The target was a sialic acid O-acetyltransferase from Pseudomonadota.

Target sequence: MNQQRVIIFGGKGTAINIAEQIEDARLRFGYPMSVVGFAIDESPLNREIAGFSVLCGVKEAWTKYHDTDVKFIFSLYRPDVMMERLTLLRALKIPVIRFANFIHPSAYVSPNVKLGYGNVILSHSCLQHNVSLGNYNIINSHVVIEHETVFQDGSFVAANACVGARVQIGTGSFIGLSATIREDIFIGNYTFIGMGAGVLQSVDNGSVVYGLPARQKG

Starting minibinder: DDLLGEDISPEAFLKRFKEAQKQLEDFSGIDWDDDFDDFDPDDEESVFRMQRSLEVLVVSAQGNDELKQTAEELRNAFKSNPKLNRGLRKH

Modelled complex:
């Protein structure tokens, strides 16, 4: 009956989805995790978002909760400022072991997958043999990550994306809704891959690509 | 709006950019939960962030003709107006 209590940094869109999926996992599958609420810089602090309490600001969460058994999930990602958001995360100086992984029970995660800390894998996603995730990655619903693909830290994969086998994805990259990524290529750090992109070649650090075939335009 | 001429101030540019991001949020359903309040055209890092935000805005606006036009005008104004990108001239 020991449930891991979590606080989610965020309060919109994906953060709400994560909170609701954690509660779904707890109620339907007996998953041993419960949401305490959100940490986000919004006023007033005593309100609720989607039925969950707003507990404190982002920079106050560690001070307020470090001396408890609470763990954290960081979901303050925004596609145009991923580097700034990961810099914020690091500046909070929260020990990495205080970030929880969440895997919705409807997801398939191969027994040989390796996960660091603070990763979120939402409903109906599929992580195949020998996939490896570093820390703080968010894998949205209905994502397929093919075998032997490696993510570093802090990437955001939007719903319905499909990542090919043996892809290497750097830190802080945003992979858009329903994007497809060819096997055996490299996706750099802090890239933006647009919605529906068909990525056929490696993508350099900091690049913004879209379309089919995906290319940097403009 | 046609206020993206060569004399636009950094403050007016930022205001127009924030309006475009608001329209993107309404169009895309993506929740932009950050306040983008610090744009300093003399700071290289700030200018690189704005440049990236404009590229993401242009790509994200595909499929909405009005927003796409606004996004492209903002990007063009940013590239062509020295008052908005002084930080890039450090190199």
């Amino acid at each position: 009956m020991n449930q891991q209590r979590v606080i989610i940094f965020g309060g919109k869109g994906t953060a709400i989805n994560i909170a609701e999926q954690i509660e779904d996992a707890r109620l339907r599958f007996g998953y041993p995790m419960s949401v305490v609420g959100f940490a986000i810089d919004e006023s007033p602090l005593n309100r609720e978002i989607a039925g969950f309490s707003v507990l404190c600001g982002v920079k106050e969460a560690w001070t307020k909760y470090h001396d408890t058994d609470v763990k954290f999930i960081f979901s303050l990602y925004r596609p145009d400022v991923m580097m700034e958001r990961l810099t914020l995360l690091r500046a909070l100086k929260i020990p990495v072991i205080r970030f929880a992984n969440f895997i919705h029970p409807s997801a398939y995660v191969s027994p040989n997958v390796k996960l660091g800390y603070g990763n979120v894998i939402l409903s109906h996603s599929c992580l195949q043999h020998n996939v490896s995730l570093g820390n703080y990655n968010i894998i949205n619903s209905h994502v397929v990550i093919e075998h032997e693909t490696v993510f570093q830290d802090g990437s955001f994969v939007a719903a319905n994306a499909c990542v090919g086998a043996r892809v290497q994805i750097g830190t802080g990259s945003f992979i858009g809704l329903s994007a497809t990524i060819r096997e055996d290529i490299f996706i750099g750090n802090y890239t933006f891959i647009g919605m529906g992109a068909g990525v056929l070649q490696s993508v350099d650090n900091g690049s913004v690509v879209y379309g089919l075939p995906a290319r940097q335009k403009g | 709006d046609d206020l993206l001429g060569e004399d636009i101030s950094p403050e007016a540019f930022l205001k127009r950019f924030k309006e475009a991001q608001k329209q993107l949020e309404d169009f895309s359903g993506i929740d932009w939960d950050d306040d983008f309040d610090d744009f300093d055209p003399d700071d290289e890092e700030s200018v690189f962030r704005m440049q990236r935000s404009l590229e993401v805005l242009v790509v994200s606006a595909q499929g909405n003709d009005e927003l796409k036009q606004t996004a492209e005008e903002l990007r063009n104004a940013f590239k062509s107006n020295p008052k908005l990108n002084r930080g890039l001239r450090k190199h």

All structures and outcomes below were computed, and none was measured in an experiment.

## Round 1

The starting design, which served as the first template, received two substitutions: arginine 52 to leucine and arginine 75 to glutamine. Arg52, in the binder's second helix, hydrogen-bonded to the backbone of target Tyr190 and Gly206, while Arg75, in the third, grazed target Gly218.

The modelled interaction got much weaker, and the template was kept. No reliable complex emerged. Leucine's side chain cannot form hydrogen bonds, so position 52 was the likelier cause.

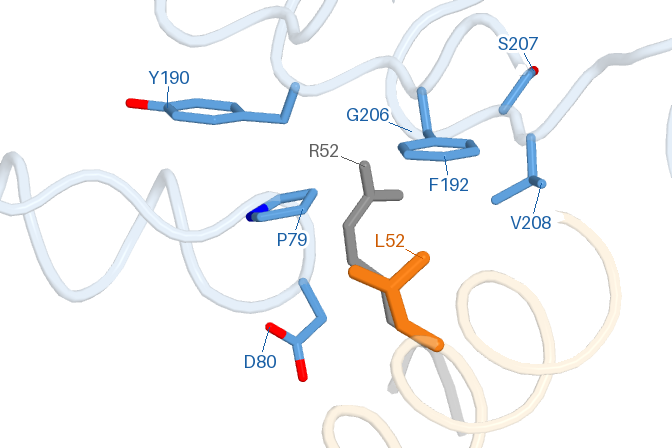
Arginine 52 to leucine near target Tyr190 and Gly206, with the old side chain gray, the new one orange and target residues blue. Only one of the repeated predictions is pictured each time, with dashes for its possible hydrogen bonds; only those that persist from model to model count as bonds in the text.

## Round 2

Aspartate 31 was changed to phenylalanine and serine 53 to lysine. The binder's loop residue Asp31 lay against target Lys12 and hydrogen-bonded to the Gly13 backbone. Ser53, in the second helix, hydrogen-bonded to target Asp80.

Predicted binding was essentially unchanged, so the template stayed. Phe31 only brushed the target, Lys53 touched Asp80 without the hydrogen bond, and binder Asp34 lost its bonds to target Arg78 and Arg85. These polar contacts appeared dispensable.

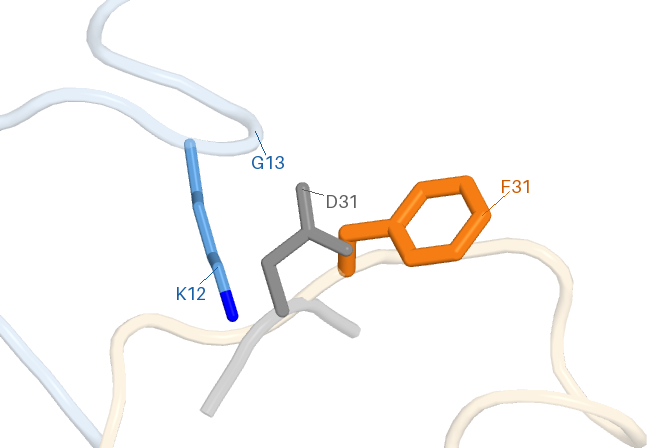
Aspartate 31 to phenylalanine beside target Lys12 and Gly13.

## Round 3

This round combined glutamine 21 to alanine with aspartate 31 to glutamate. Gln21, in the binder's first helix, hydrogen-bonded to target Asp80, and Asp31 contacted target Lys12 and Gly13.

The predicted effect was neutral, and neither substitution was retained. Ala21 had no lasting contact, whereas the longer Glu31 added hydrogen bonds to target Thr14. Gains and losses may have cancelled.

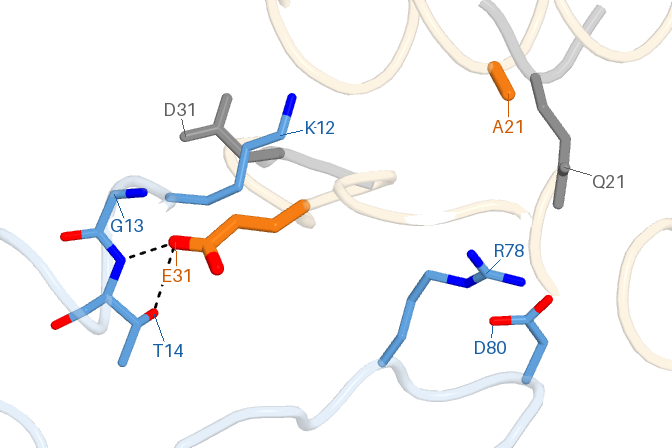
Aspartate 31 to glutamate and glutamine 21 to alanine, with target Lys12, Gly13, Thr14 and Asp80.

## Round 4

The substitutions were phenylalanine 36 to tryptophan, arginine 52 to glutamate and glutamate 55 to isoleucine. The binder's loop residue Phe36 rested on target Val81, Arg52 bonded to the target backbone, and Glu55, in the second helix, lay against target Val208.

Together they were predicted to impair binding severely and were discarded. The binder could not be placed with confidence. Glutamate cannot donate arginine's hydrogen bonds and might be repelled by target Asp80, although the other substitutions could have contributed.

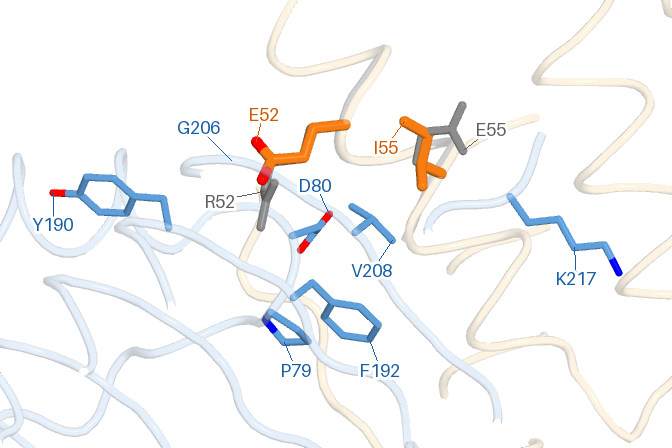
Arginine 52 to glutamate and glutamate 55 to isoleucine, laid onto the template's pose near target Asp80, Tyr190 and Val208.

## Round 5

Aspartate 34 to tyrosine was paired with valine 59 to tryptophan. The binder's loop residue Asp34 formed a salt bridge with target Arg85 and a backbone hydrogen bond to Arg78. Val59, in the second helix, sat against target Phe192, Val208 and Tyr210.

The predicted effect was strongly negative, leaving the template in place. No dependable pose was found. Because Asp34's bonds had proved expendable in round 2, crowding by a large ring, particularly at position 59, seemed the better explanation.

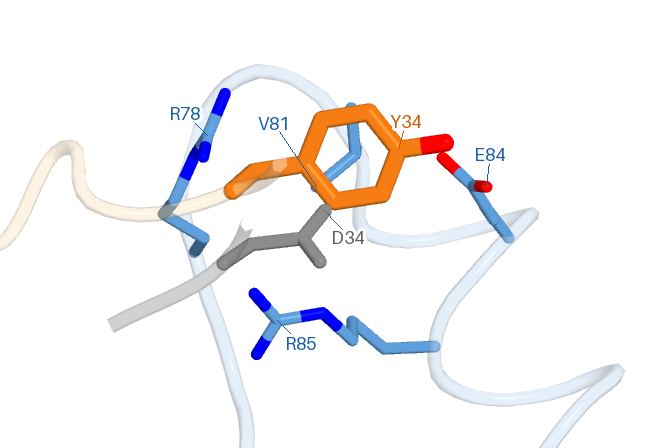
Aspartate 34 to tyrosine, laid onto the template's pose beside target Arg78 and Arg85.

## Round 6

Three positions changed: phenylalanine 36 to leucine, arginine 49 to lysine and arginine 75 to threonine. These binder residues had touched target Val81, Glu84 and, faintly, Gly218, respectively.

The modelled interaction held about level, and the template remained. Leu36 met target Leu88, Lys49 stayed against Glu84 from the second helix, and Thr75 made no persistent contact. The first two preserved the original chemistry, and the third probably had little to lose.

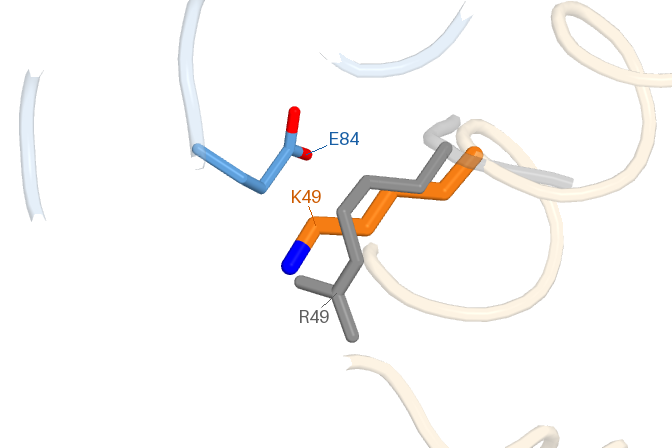
Arginine 49 to lysine next to target Glu84.

## Round 7

The binder's third helix received arginine 75 to histidine and lysine 79 to leucine. Arg75 skimmed target Gly218, and Lys79 hydrogen-bonded to that residue's backbone.

The pair was expected neither to help nor to hurt and was not adopted. His75 grazed target Lys217 and Leu79 lost contact, while binder Val58 and Val59 settled against Lys217. The Gly218 bond seemed unnecessary.

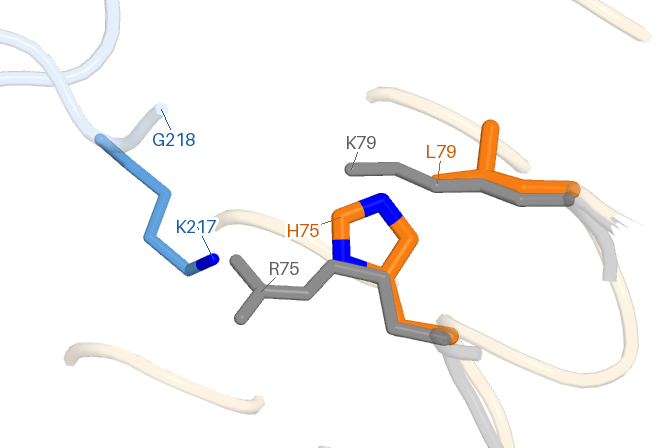
Arginine 75 to histidine and lysine 79 to leucine near target Lys217 and Gly218.

## Round 8

This variant carried aspartate 34 to glutamate, arginine 52 to leucine and serine 53 to aspartate. In the template, Asp34 engaged target Arg78 and Arg85, Arg52 the backbone of target Tyr190 and Gly206, and Ser53 target Asp80.

The substitutions were expected to hurt greatly and were dropped. The complex had no well-defined arrangement. Losing Arg52 was again a plausible cause, perhaps compounded by placing an acid beside target Asp80.

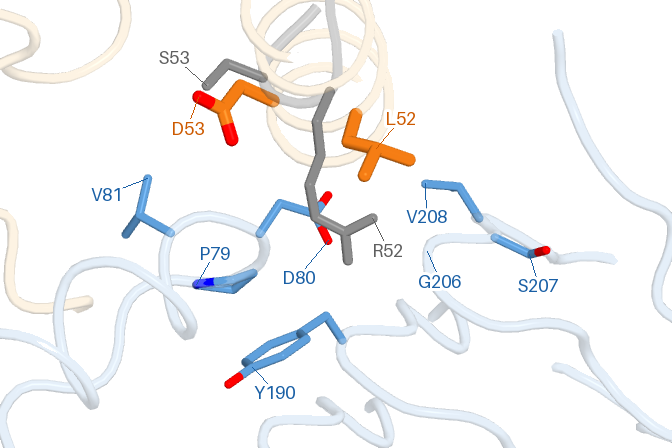
Arginine 52 to leucine and serine 53 to aspartate near target Asp80, Tyr190 and Gly206.

## Round 9

Glutamine 21 to lysine accompanied arginine 52 to isoleucine. Both original binder residues made hydrogen bonds, Gln21 to target Asp80 and Arg52 to the target backbone.

The modelled interaction weakened sharply, so the template stood. The binder's placement was uncertain. Removing Gln21 had been tolerated in round 3, which pointed toward position 52, though a lysine at 21 was never tested alone.

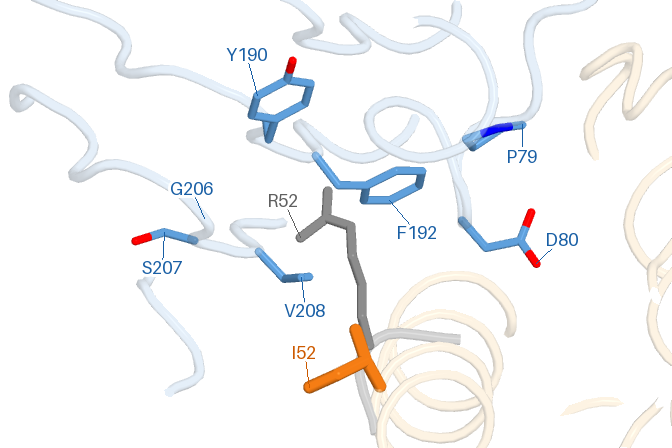
Arginine 52 to isoleucine near target Asp80, Tyr190 and Gly206.

## Round 10

Arginine 52 to valine was tested with glutamine 62 to leucine. Arg52 reached the backbone of target Tyr190 and Gly206, and Gln62, in the loop after the binder's second helix, leaned on target Tyr210.

A large negative effect was predicted, and the variant was set aside. It yielded no trustworthy pose. Short, nonpolar valine presumably could not replace arginine's reach or bonding, while the role of Leu62 remained unresolved.

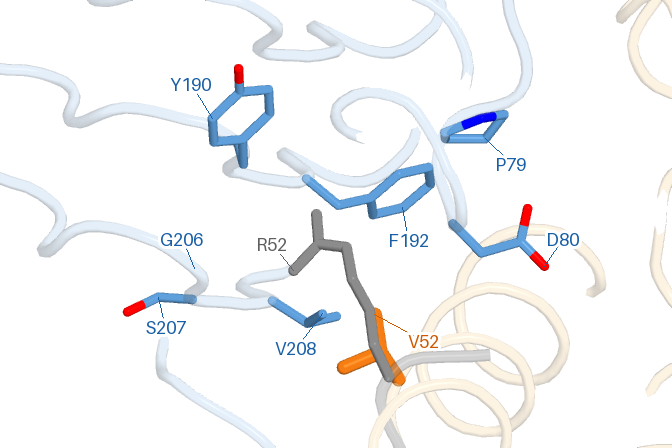
Arginine 52 to valine near target Tyr190, Phe192 and Gly206.

## Round 11

The substitutions were glutamate 25 to aspartate and arginine 75 to glutamate. Both binder residues had marginal contacts, Glu25 from the first helix with target Lys12 and Arg75 with target Gly218.

The modelled interaction got stronger, and this variant became the template. Glu75 formed a salt bridge with target Lys217, against which binder Glu55, Val58 and Val59 also packed. Asp25 had no stable contact. Charge pairing was the likely benefit, since threonine and histidine at 75 had brought no gain, but it was not isolated.

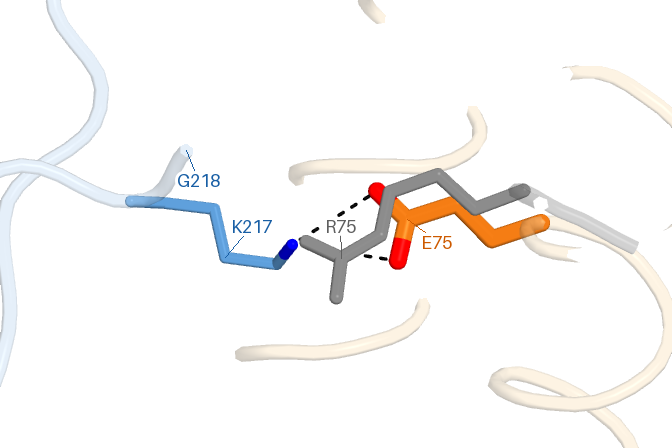
Arginine 75 to glutamate beside target Lys217 and Gly218.

## Round 12

The template received aspartate 26 to alanine, aspartate 37 to glutamate and glutamate 55 to lysine. Asp26, in the binder's first helix, and Asp37, in the following loop, lacked consistent target contacts. Glu55 lay against target Lys217.

The combination was predicted to improve binding and was carried forward. Lys55 touched both target Val208 and Lys217, and binder Gln62 regained target Tyr210, while Ala26 and Glu37 had no regular contacts. Lysine's long hydrocarbon stem may have added packing despite the like charge nearby, but the contacts did not clearly explain the gain.

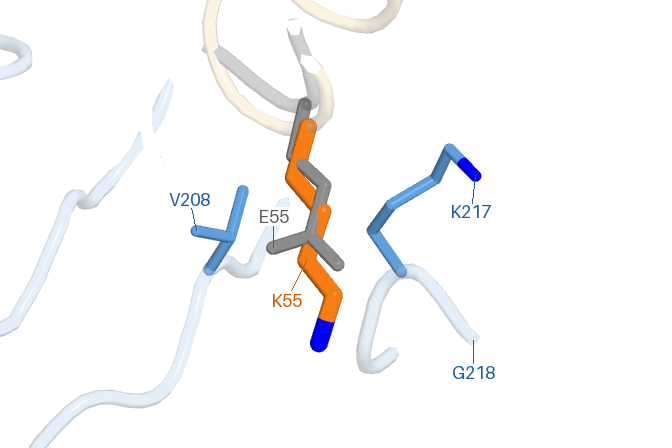
Glutamate 55 to lysine beside target Val208 and Lys217.

## Round 13

Phenylalanine 17 to leucine was combined with arginine 52 to leucine. Phe17, in the binder's first helix, brushed target Asp80, and Arg52 still bonded to the backbone of target Tyr190 and Gly206.

The predicted effect was negative, and the round 12 template was kept. The binder shifted, Leu17 lost contact, and Leu52 merely grazed target Asp80, Gly206 and Val208. The missing hydrogen bonds supported an anchoring role for Arg52.

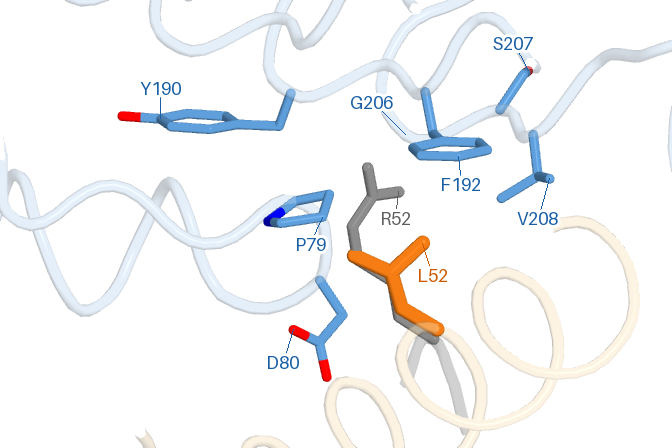
Arginine 52 to leucine near target Asp80, Gly206 and Val208.

## Round 14

Phenylalanine 36 was changed to methionine and valine 59 to tyrosine. Binder Phe36 rested on target Val81, and Val59 nestled among target Phe192, Val208, Tyr210 and Lys217.

The modelled interaction became far weaker, and the template was unchanged. Met36 scarcely reached target Glu84. Tyr59 kept Phe192 and Tyr210, met Gly194 and hydrogen-bonded to the Met195 backbone, but left Val208 and Lys217. Binder Lys55 and Val58 also lost Lys217. As in round 5, a bulky ring may have disrupted this patch, though Met36 could have shared the blame.

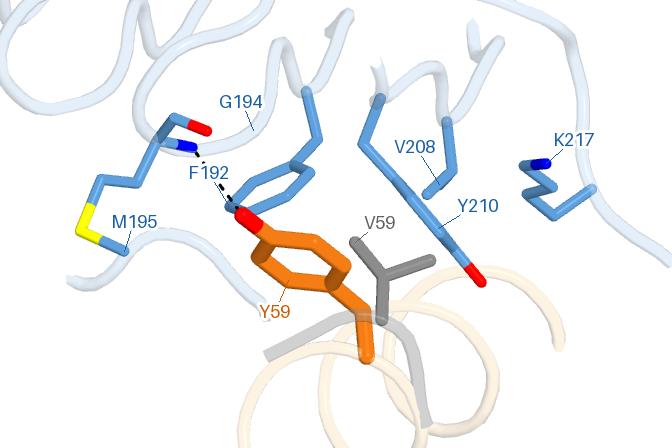
Valine 59 to tyrosine among target Phe192, Met195, Val208, Tyr210 and Lys217.

## Round 15

Isoleucine 30 to glutamine was paired with arginine 49 to serine. The binder's loop residue Ile30 grazed target Leu177, and Arg49 formed a salt bridge with target Glu84.

The pair was expected to help and became the new template. Gln30 still only skimmed Leu177, while Ser49 hydrogen-bonded to Glu84. Binder Gln21, Asp33 and Phe36 gained contacts with target Arg78, Gly11 and Ile40, respectively. Meanwhile, binder Arg52 lost its Gly206 bond, Ser53 its bond to the Asp80 side chain, and Val59 its Phe192 contact. The smaller serine may have let the binder resettle, but neither substitution was tested alone.

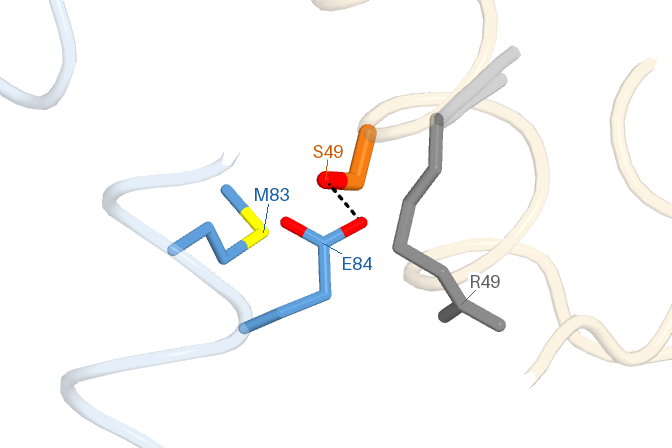
Arginine 49 to serine near target Met83 and Glu84.

## Final design and target preferences

The round 15 variant was the best overall. It carried the substitutions from rounds 11, 12 and 15 and was predicted to bind far more strongly than the starting design, with a confidently modelled interface.

Final sequence: DDLLGEDISPEAFLKRFKEAQKQLDAFSGQDWDDDFEDFDPDDEESVFSMQRSLKVLVVSAQGNDELKQTAEELENAFKSNPKLNRGLRKH

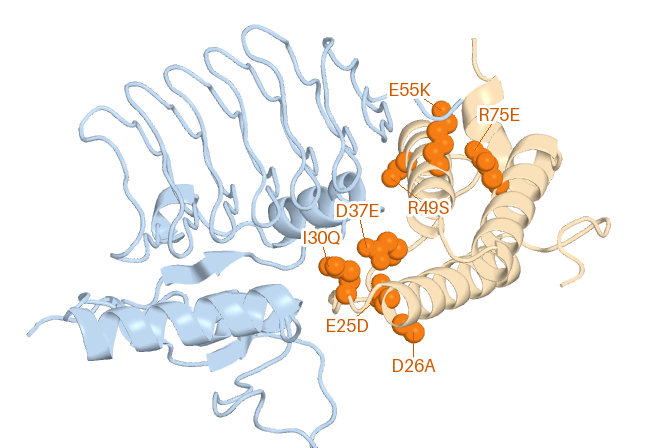
The final complex, with the target pale blue, the binder pale orange and side chains that differ from the start as orange spheres.

The predictions most consistently favored arginine at binder position 52, which ended up hydrogen-bonded to the backbone of target Pro79, Asp80, Tyr190 and Thr191. Every variant with a hydrophobic or acidic replacement fared worse, although each carried other substitutions. They also favored a compact hydrophobic residue at 59, facing target Val208, Tyr210 and Lys217, and an acid at 75 to pair with Lys217. Lysine at 55 and serine at 49 belonged to favorable combinations.

Several other binder residues supported the final modelled interface without having their value isolated. Val56 covered target Asp80, Phe192 and Val208, while the loop aromatics Trp32 and Phe36 filled surfaces around target Phe156 and Leu88, respectively. Asp25, Asp34 and Glu37 paired with target Arg78, Lys12 and Arg85, in that order. Positions 21, 31 and 79 appeared tolerant. The predictions argued chiefly against removing Arg52 or placing a large aromatic at 59, even one that added a hydrogen bond.